The site on this target, a response regulator transcription factor from an Anaerolineae bacterium, posed a mixed chemical problem. A nonpolar helical surface of valine, leucine, phenylalanine and isoleucine lay beside polar loops bearing aspartates, a histidine and a lysine. A binder had to cover the first region while finding partners for the charged and hydrogen-bonding groups of the second. All structures and binding effects reported here were computed, and none was measured.

Target sequence: MTNSPVIRVMIVDDHPQVRRGLGVFLELWDDFLFVGEADNGEKAVALVEELQPHVILMDLVMPVMDGVTATRIIRHNYPNVQIVVLTSTIDIEVIQEALDAGAKTYMLKNVTIDTMAKTIRSAASD

Starting binder sequence: MTEAEKRRRAAEAREAHEAEIRRLRRELKDNPGKFSPAERARRKRHLNDSAIQYFQFTEVLAR

A model of the two together, with the target as the first chain:
């Protein structure tokens, strides 16, 4: 059997068009499966067990529950789920809070789609 | 999915972001007193994020 494993990816961002765009980006590669989405951290926490993601792309600034809080809860309850922060701007203190909460790494939303794919693959491997 | 289908979906996504950018710019320009500072900030973030993805899909389509 020579098939590569499929990486299950969940997207958490409060902007509907961004979530759809990220879904389209994931479809460009055969080794990703877009398993679901949430528009805030509270919904993300509620869906993790059902969706069984390997990697969550987590926005930090969202209504209801922010990404740092969601990261902490998910990492505590689901330690095999990796979280990659996806942010529009570098706020070092908030990014460090997310890393301290258990996020695997972060990336800017404006990275190339190839860099995004490599980052997801790396997070899933570790 | 075929390469043609991937390109079609990328083109559709870019068009959707172009429309979203126009909608958000109009909403912010035409309604200066309608939104709280937090609501304006959120819309500005959404506009910026759509602009980012518009250019990312432009790159995909240029390949």
């Amino acid at each position: 059997m020579t098939n590569s494993p499929v990486i299950r990816v969940m997207i958490v961002d409060d902007h509907p068009q961004v979530r759809r765009g990220l879904g389209v980006f994931l479809e460009l590669w055969d080794d990703f499966l877009f398993v679901g989405e949430a528009d805030n951290g509270e919904k993300a926490v509620a869906l993790v067990e059902e969706l069984q993601p390997h990697v969550i792309l987590m926005d930090l600034v969202m209504p209801v529950m922010d990404g740092v809080t969601a990261t902490r809860i998910i990492r505590h309850n689901y330690p095999n789920v990796q979280i990659v922060v996806l942010t529009s701007t570098i706020d070092i203190e908030v990014i460090q809070e997310a890393l301290d909460a258990g996020a695997k790494t972060y990336m800017l939303k404006n990275v190339t789609i190839d860099t995004m794919a490599k980052t997801i693959r790396s997070a899933a491997s570790d | 999915m075929t390469e043609a289908e991937k390109r079609r979906r990328a083109a559709e996504a870019r068009e959707a972001h172009e429309a979203e950018i126009r909608r958000l710019r109009r909403e912010l320009k035409d309604n200066p007193g309608k939104f709280s500072p937090a609501e304006r900030a959120r819309r500005k973030r959404h506009l910026n994020d759509s602009a980012i993805q518009y250019f990312q899909f432009t790159e995909v389509l240029a390949r």

The 63-residue minibinder met the site with two helices. Helix 1 ran past target Q17, E27 and L28. Helix 2 stretched from the polar region around target D14, H15 and K109 across the nonpolar surface around F25, and the binder's tail reached target D114. Each trial was compared with the working design, meaning the best design up to that point, which was initially the starting sequence. Substitutions always refer to binder residues.

In trial 1, D49L/Q56M scored far below the working design. Binder D49, in helix 2, had formed a salt bridge with target K109 and a hydrogen bond with S88, despite lying near the like-charged D13. Binder Q56 had hydrogen-bonded to the backbone of target K109 and V111. The replacements offered only packing, leucine against target H15, V18 and K109 and methionine against F25 and I113. Binder E59 gained contacts with target T112 and I113, but the bonds from binder R42 and H46 to target D14 disappeared, as did R45's contact with target V61. Nonpolar contact apparently could not replace the polar network, although the cost could not be divided between the substitutions.

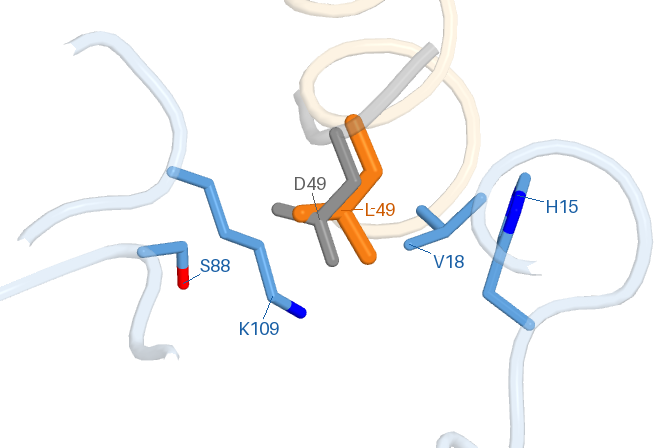
D49L is shown with target H15, V18, S88 and K109, with the old side chain in gray, the new one in orange and target residues in blue. In every panel, a dashed line is a polar contact in that particular model; the text follows the consensus of the predictions, so the two can differ.

R63A, in trial 2, was expected to reduce affinity. The binder's terminal arginine had lain against target I113 and formed a salt bridge with D114, whereas alanine kept no stable contact. A long cationic side chain thus seemed useful even at the end of the chain.

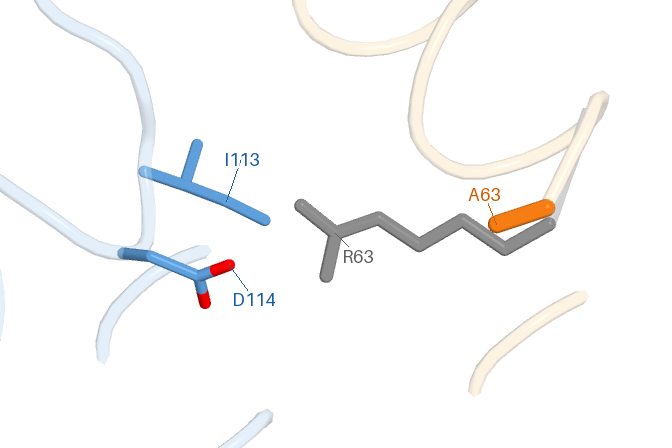
R63A is shown with target I113 and D114.

For M1I/F57N in trial 3, the predicted effect was strongly negative. Binder M1 had rested on target E27, and F57, in helix 2, had covered target G21, V24 and F25. The variant could not be placed on the target with confidence, so its contacts were unknown. Glycine leaves room on a helix surface for an aromatic ring, and a small polar asparagine would plausibly fill that space poorly, but a contribution from M1I could not be excluded.

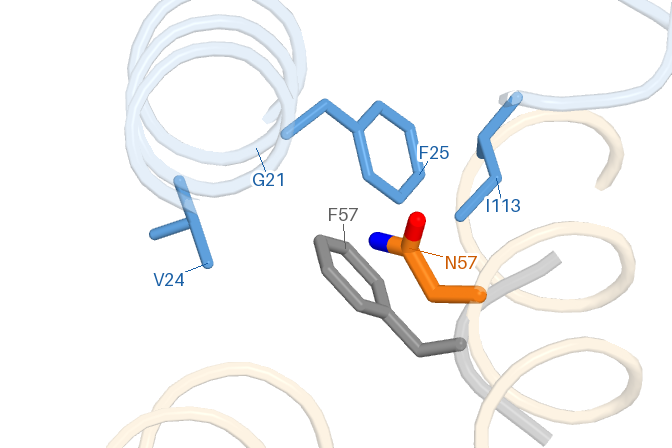
F57N, overlaid on the working design's pose, is shown with target G21, V24, F25 and I113.

Trial 4 introduced R42Q/H46K, which was expected to reduce affinity greatly. Both helix 2 residues had engaged target D14, R42 through a salt bridge and H46 through a hydrogen bond. Q42 only grazed that aspartate, while K46 took over the salt bridge and also contacted target H15, including through a backbone hydrogen bond. Binder R45 lost its packing on target V61. The result suggested that a positive charge near D14 was not enough, and that the arrangement of the original pair mattered.

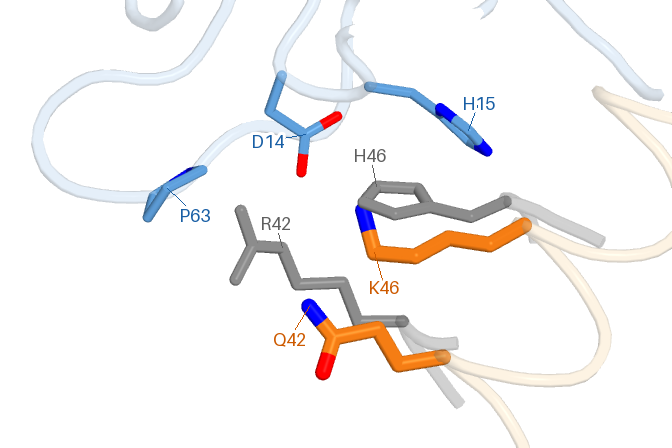
R42Q/H46K is shown with target D14, H15 and P63.

H46A alone, in trial 5, scored well below the working design. Alanine still touched target H15 but could not hydrogen-bond to D14. The damage spread along the helix, since binder R42 lost its salt bridge to D14 and R45 lost contact with target V61. The histidine therefore appeared to hold this part of helix 2 in position as well as supplying a bond of its own.

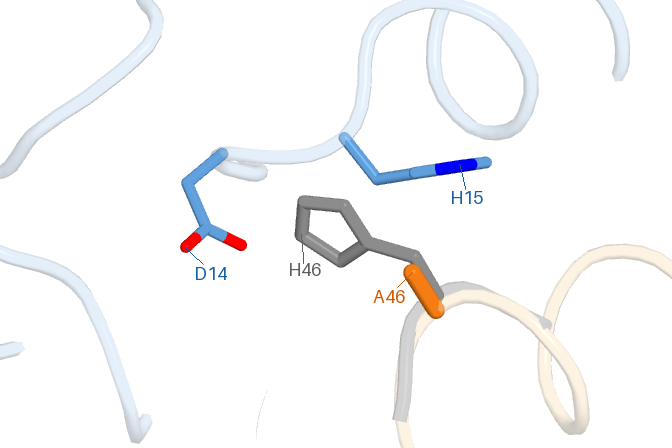
H46A is shown with target D14 and H15.

The predicted effect of S50Y/Q56V in trial 6 was large and negative. Binder S50 had made only marginal contact with target H15, Q17 and V18, and the variant yielded no reliable binding pose. Tyrosine may have been too bulky for that space, while valine could not reproduce the side-chain hydrogen bonds from Q56 to the target backbone and is less favorable in a helix. Either change could have been responsible.

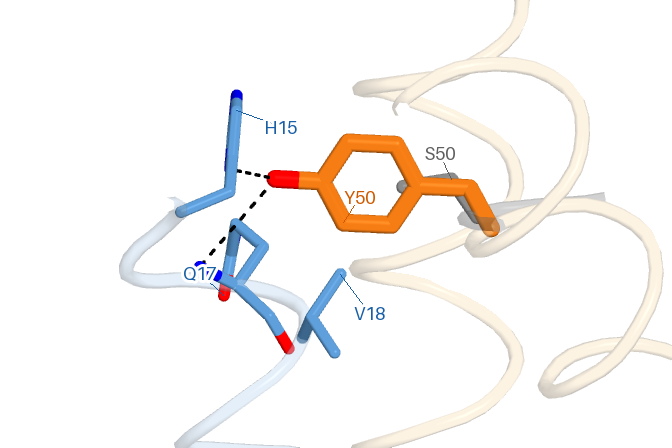
S50Y is shown with target H15, Q17 and V18.

In trial 7, R42D scored below the working design. The charge reversal replaced a salt bridge to target D14 with two carboxylates in close proximity, and binder R45 now lay near the like-charged target K109. Lost attraction and added repulsion offered a straightforward explanation.

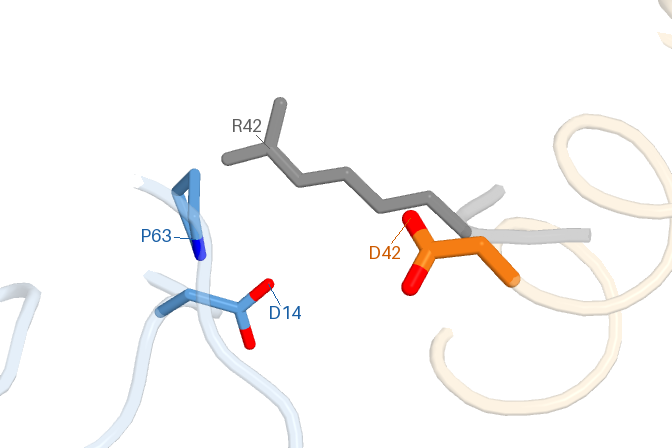
R42D is shown with target D14 and P63.

The substitution in trial 8, R63Q, had a negative predicted effect. Glutamine is longer than alanine and can form hydrogen bonds, yet it too failed to stay in contact with target I113 or D114. Taken with R63A, this suggested that the position depended on arginine's charge and reach, with neutral polarity being insufficient.

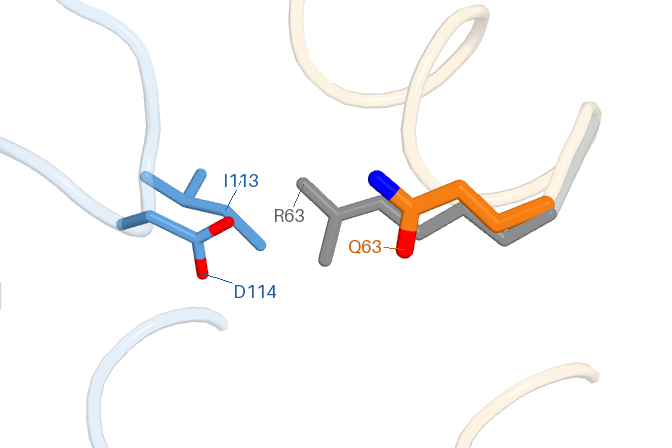
R63Q is shown with target I113 and D114.

H46F/S50D, tested in trial 9, was expected to reduce affinity sharply. No dependable model of the complex emerged. Phenylalanine retained a ring at position 46 but lacked the nitrogens that let histidine hydrogen-bond to target D14. The aspartate added a charge one helical turn away, where serine had faced target H15, Q17 and V18. The earlier H46A result made position 46 a suspect, but this trial did not separate the two.

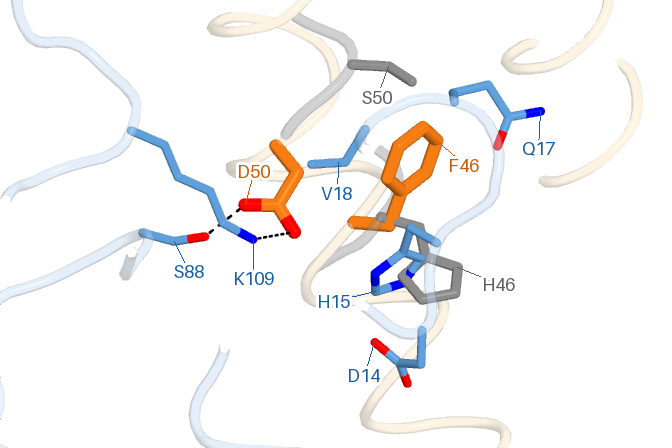
H46F/S50D is shown with target D14, H15, Q17, V18, S88 and K109.

Trial 10 combined K6L/A10G in helix 1 and scored far below the working design. Binder K6 had packed against target L28 and hydrogen-bonded to its backbone, while A10 had lightly touched target V24. The variant's position on the target was uncertain. Leucine has no side-chain donor for that hydrogen bond, and glycine tends to destabilize helices, so both substitutions were plausible liabilities.

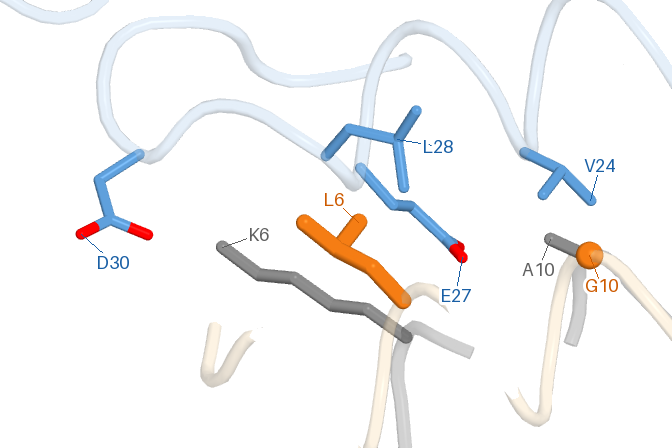
K6L/A10G, overlaid on the working design's pose, is shown with target V24, E27, L28 and D30.

With M1F/Q53N in trial 11, the predicted effect was strongly negative. Binder Q53, in helix 2, had lain across target V18, G21 and F25 and hydrogen-bonded to the V18 backbone. Asparagine keeps the amide but is one methylene shorter, which may have compromised that fit. Because the complex could not be modelled confidently, and the M1 contact with target E27 was altered at the same time, this explanation remained tentative.

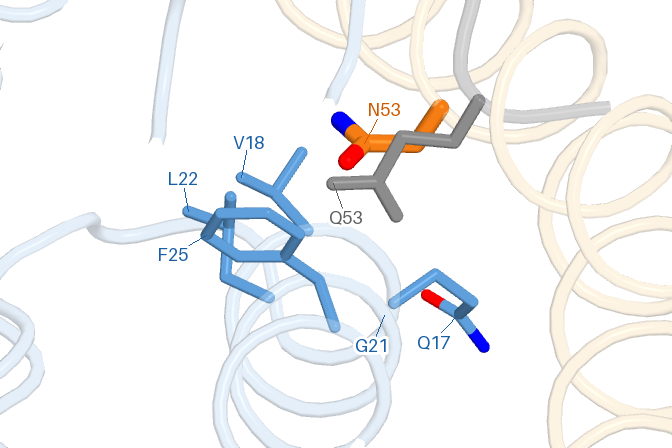
Q53N is shown with target Q17, V18, G21, L22 and F25.

R45F, in trial 12, was expected to reduce affinity substantially. The helix 2 arginine had packed against target V61, whereas phenylalanine gave up that contact and only brushed T89. A rigid ring may have been unable to follow the path of the flexible arginine, although so small a change in contacts did not fully explain the size of the loss.

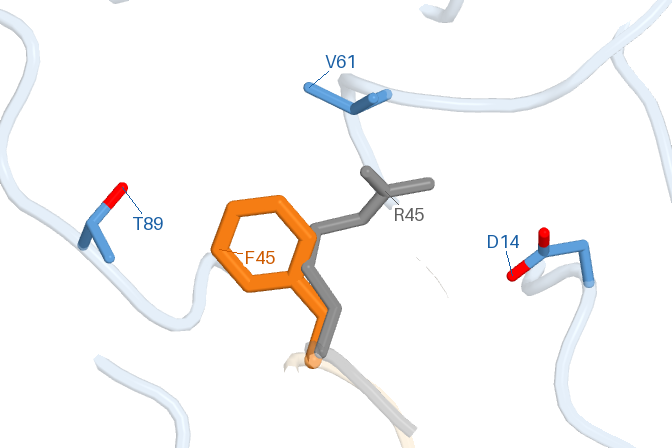
R45F is shown with target D14, V61 and T89.

In trial 13, V60I scored about level with the working design and was not retained. Near the end of helix 2, valine had packed against target L28 and I113, and isoleucine packed against F25 and I113. One nonpolar contact was exchanged for another, consistent with a patch that accepted either branched side chain.

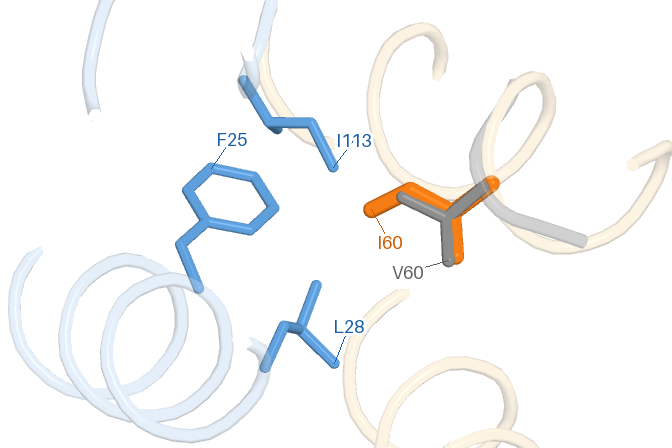
V60I is shown with target F25, L28 and I113.

S50D alone, in trial 14, was expected to enhance affinity, and this variant became the working design. Where serine had scarcely reached the target, aspartate packed against target H15 and hydrogen-bonded to it. Binder R42 also gained contact with target P63, while binder H17 and Q53 lost their hydrogen bonds to the backbone of target Q17 and V18, respectively. A compact carboxylate is a good partner for a histidine donor, and the gains apparently outweighed those losses. The result also pointed to H46F, alone or in combination, as the source of the decline in trial 9.

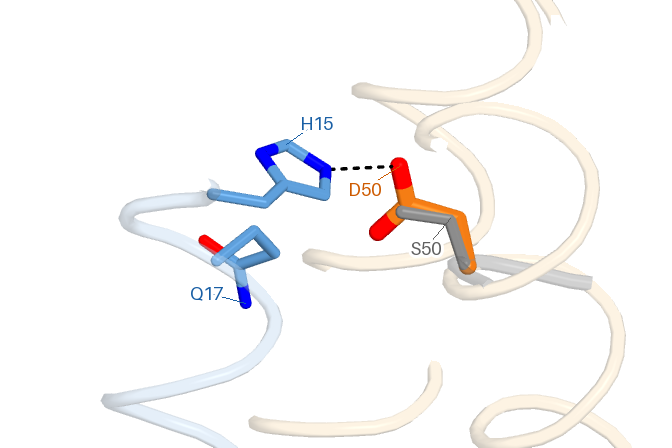
S50D is shown with target H15 and Q17.

Trial 15 added A10E to the S50D design, and the predicted effect was large and negative. The alanine in helix 1 had only just reached target V24, and the glutamate variant had no trustworthy pose. A longer, charged side chain probably fitted badly beside that valine, suggesting that a lightly contacting position could still be tightly constrained.

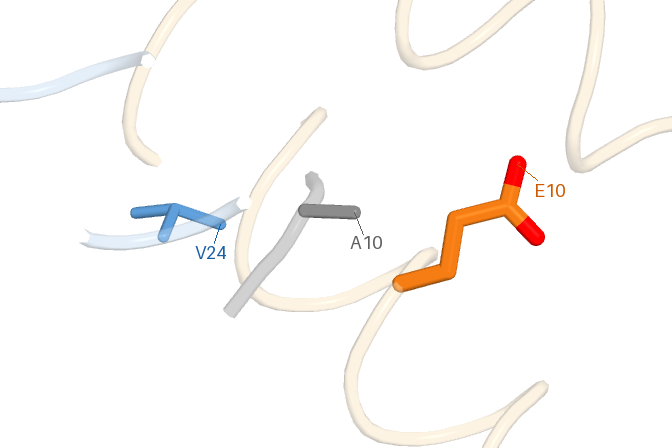
A10E is shown with target V24.

K6S, in trial 16, scored far below the working design. In the S50D background, binder K6 had formed a salt bridge with target D30 in addition to its packing and backbone hydrogen bond at L28. Serine is uncharged and was probably too short to supply these interactions, although no confident placement was obtained to confirm this. The single substitution supported a role for the lysine that K6L/A10G had left ambiguous.

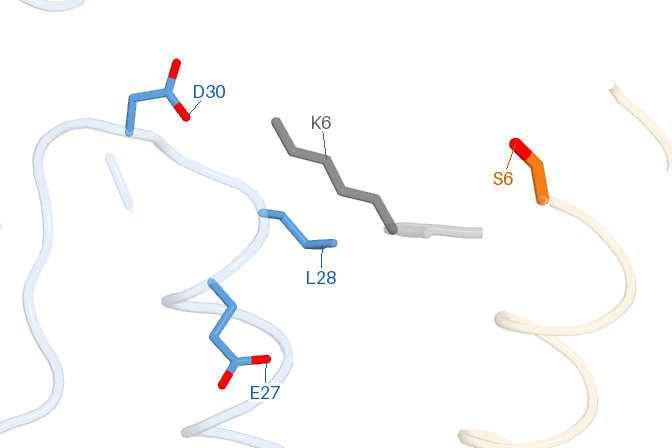
K6S, overlaid on the working design's pose, is shown with target E27, L28 and D30.

In trial 17, K29A/P32E scored above the working design and was carried forward. Position 29, in helix 1, and position 32, in the following loop, had no persistent target contact before or after, so interface contacts did not explain the gain. Alanine's helical preference, altered loop flexibility or the lower net positive charge might have contributed, and neither substitution was tested alone.

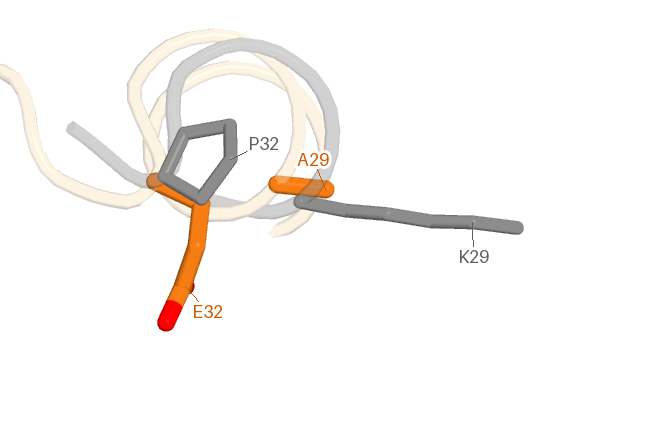
K29A/P32E is shown, with no target residue close enough to be drawn.

The best design overall therefore carried K29A/P32E/S50D. It scored far above the starting design, and its interface was predicted with confidence.

Final binder sequence: MTEAEKRRRAAEAREAHEAEIRRLRRELADNEGKFSPAERARRKRHLNDDAIQYFQFTEVLAR

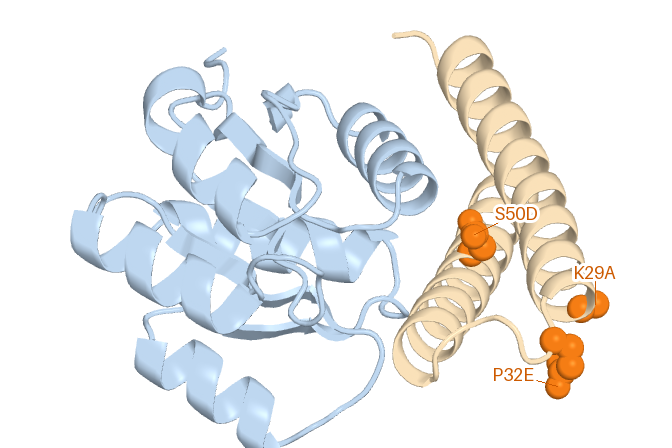
The final complex is shown with the target in pale blue, the binder in pale orange and the side chains that differ from the start as orange spheres.

In the target's polar region, the predictions favored specific partners: binder R42 and H46 for target D14, a compact acidic D50 for target H15, and the flexible R45 against target V61. At the two ends of the binder they favored long cationic side chains, with K6 reaching the backbone of target L28 and R63 pairing with target D114. The nonpolar surface was covered by binder Q53, the aromatic F57 and either valine or isoleucine at position 60, while binder D49 and Q56 bonded to target S88, K109 and the nearby backbone. The case for keeping D49, Q53, Q56 and F57 was less direct, because each was changed only alongside another residue.

The predictions disfavored an acid at binder position 42, short or neutral replacements at positions 6 and 63, a ring at position 45, loss of the histidine at position 46, and a charge in place of the small A10 beside target V24. Overall, they favored keeping the polar network intact, matching the target's histidine with a hydrogen-bond acceptor, and also considering positions away from the interface.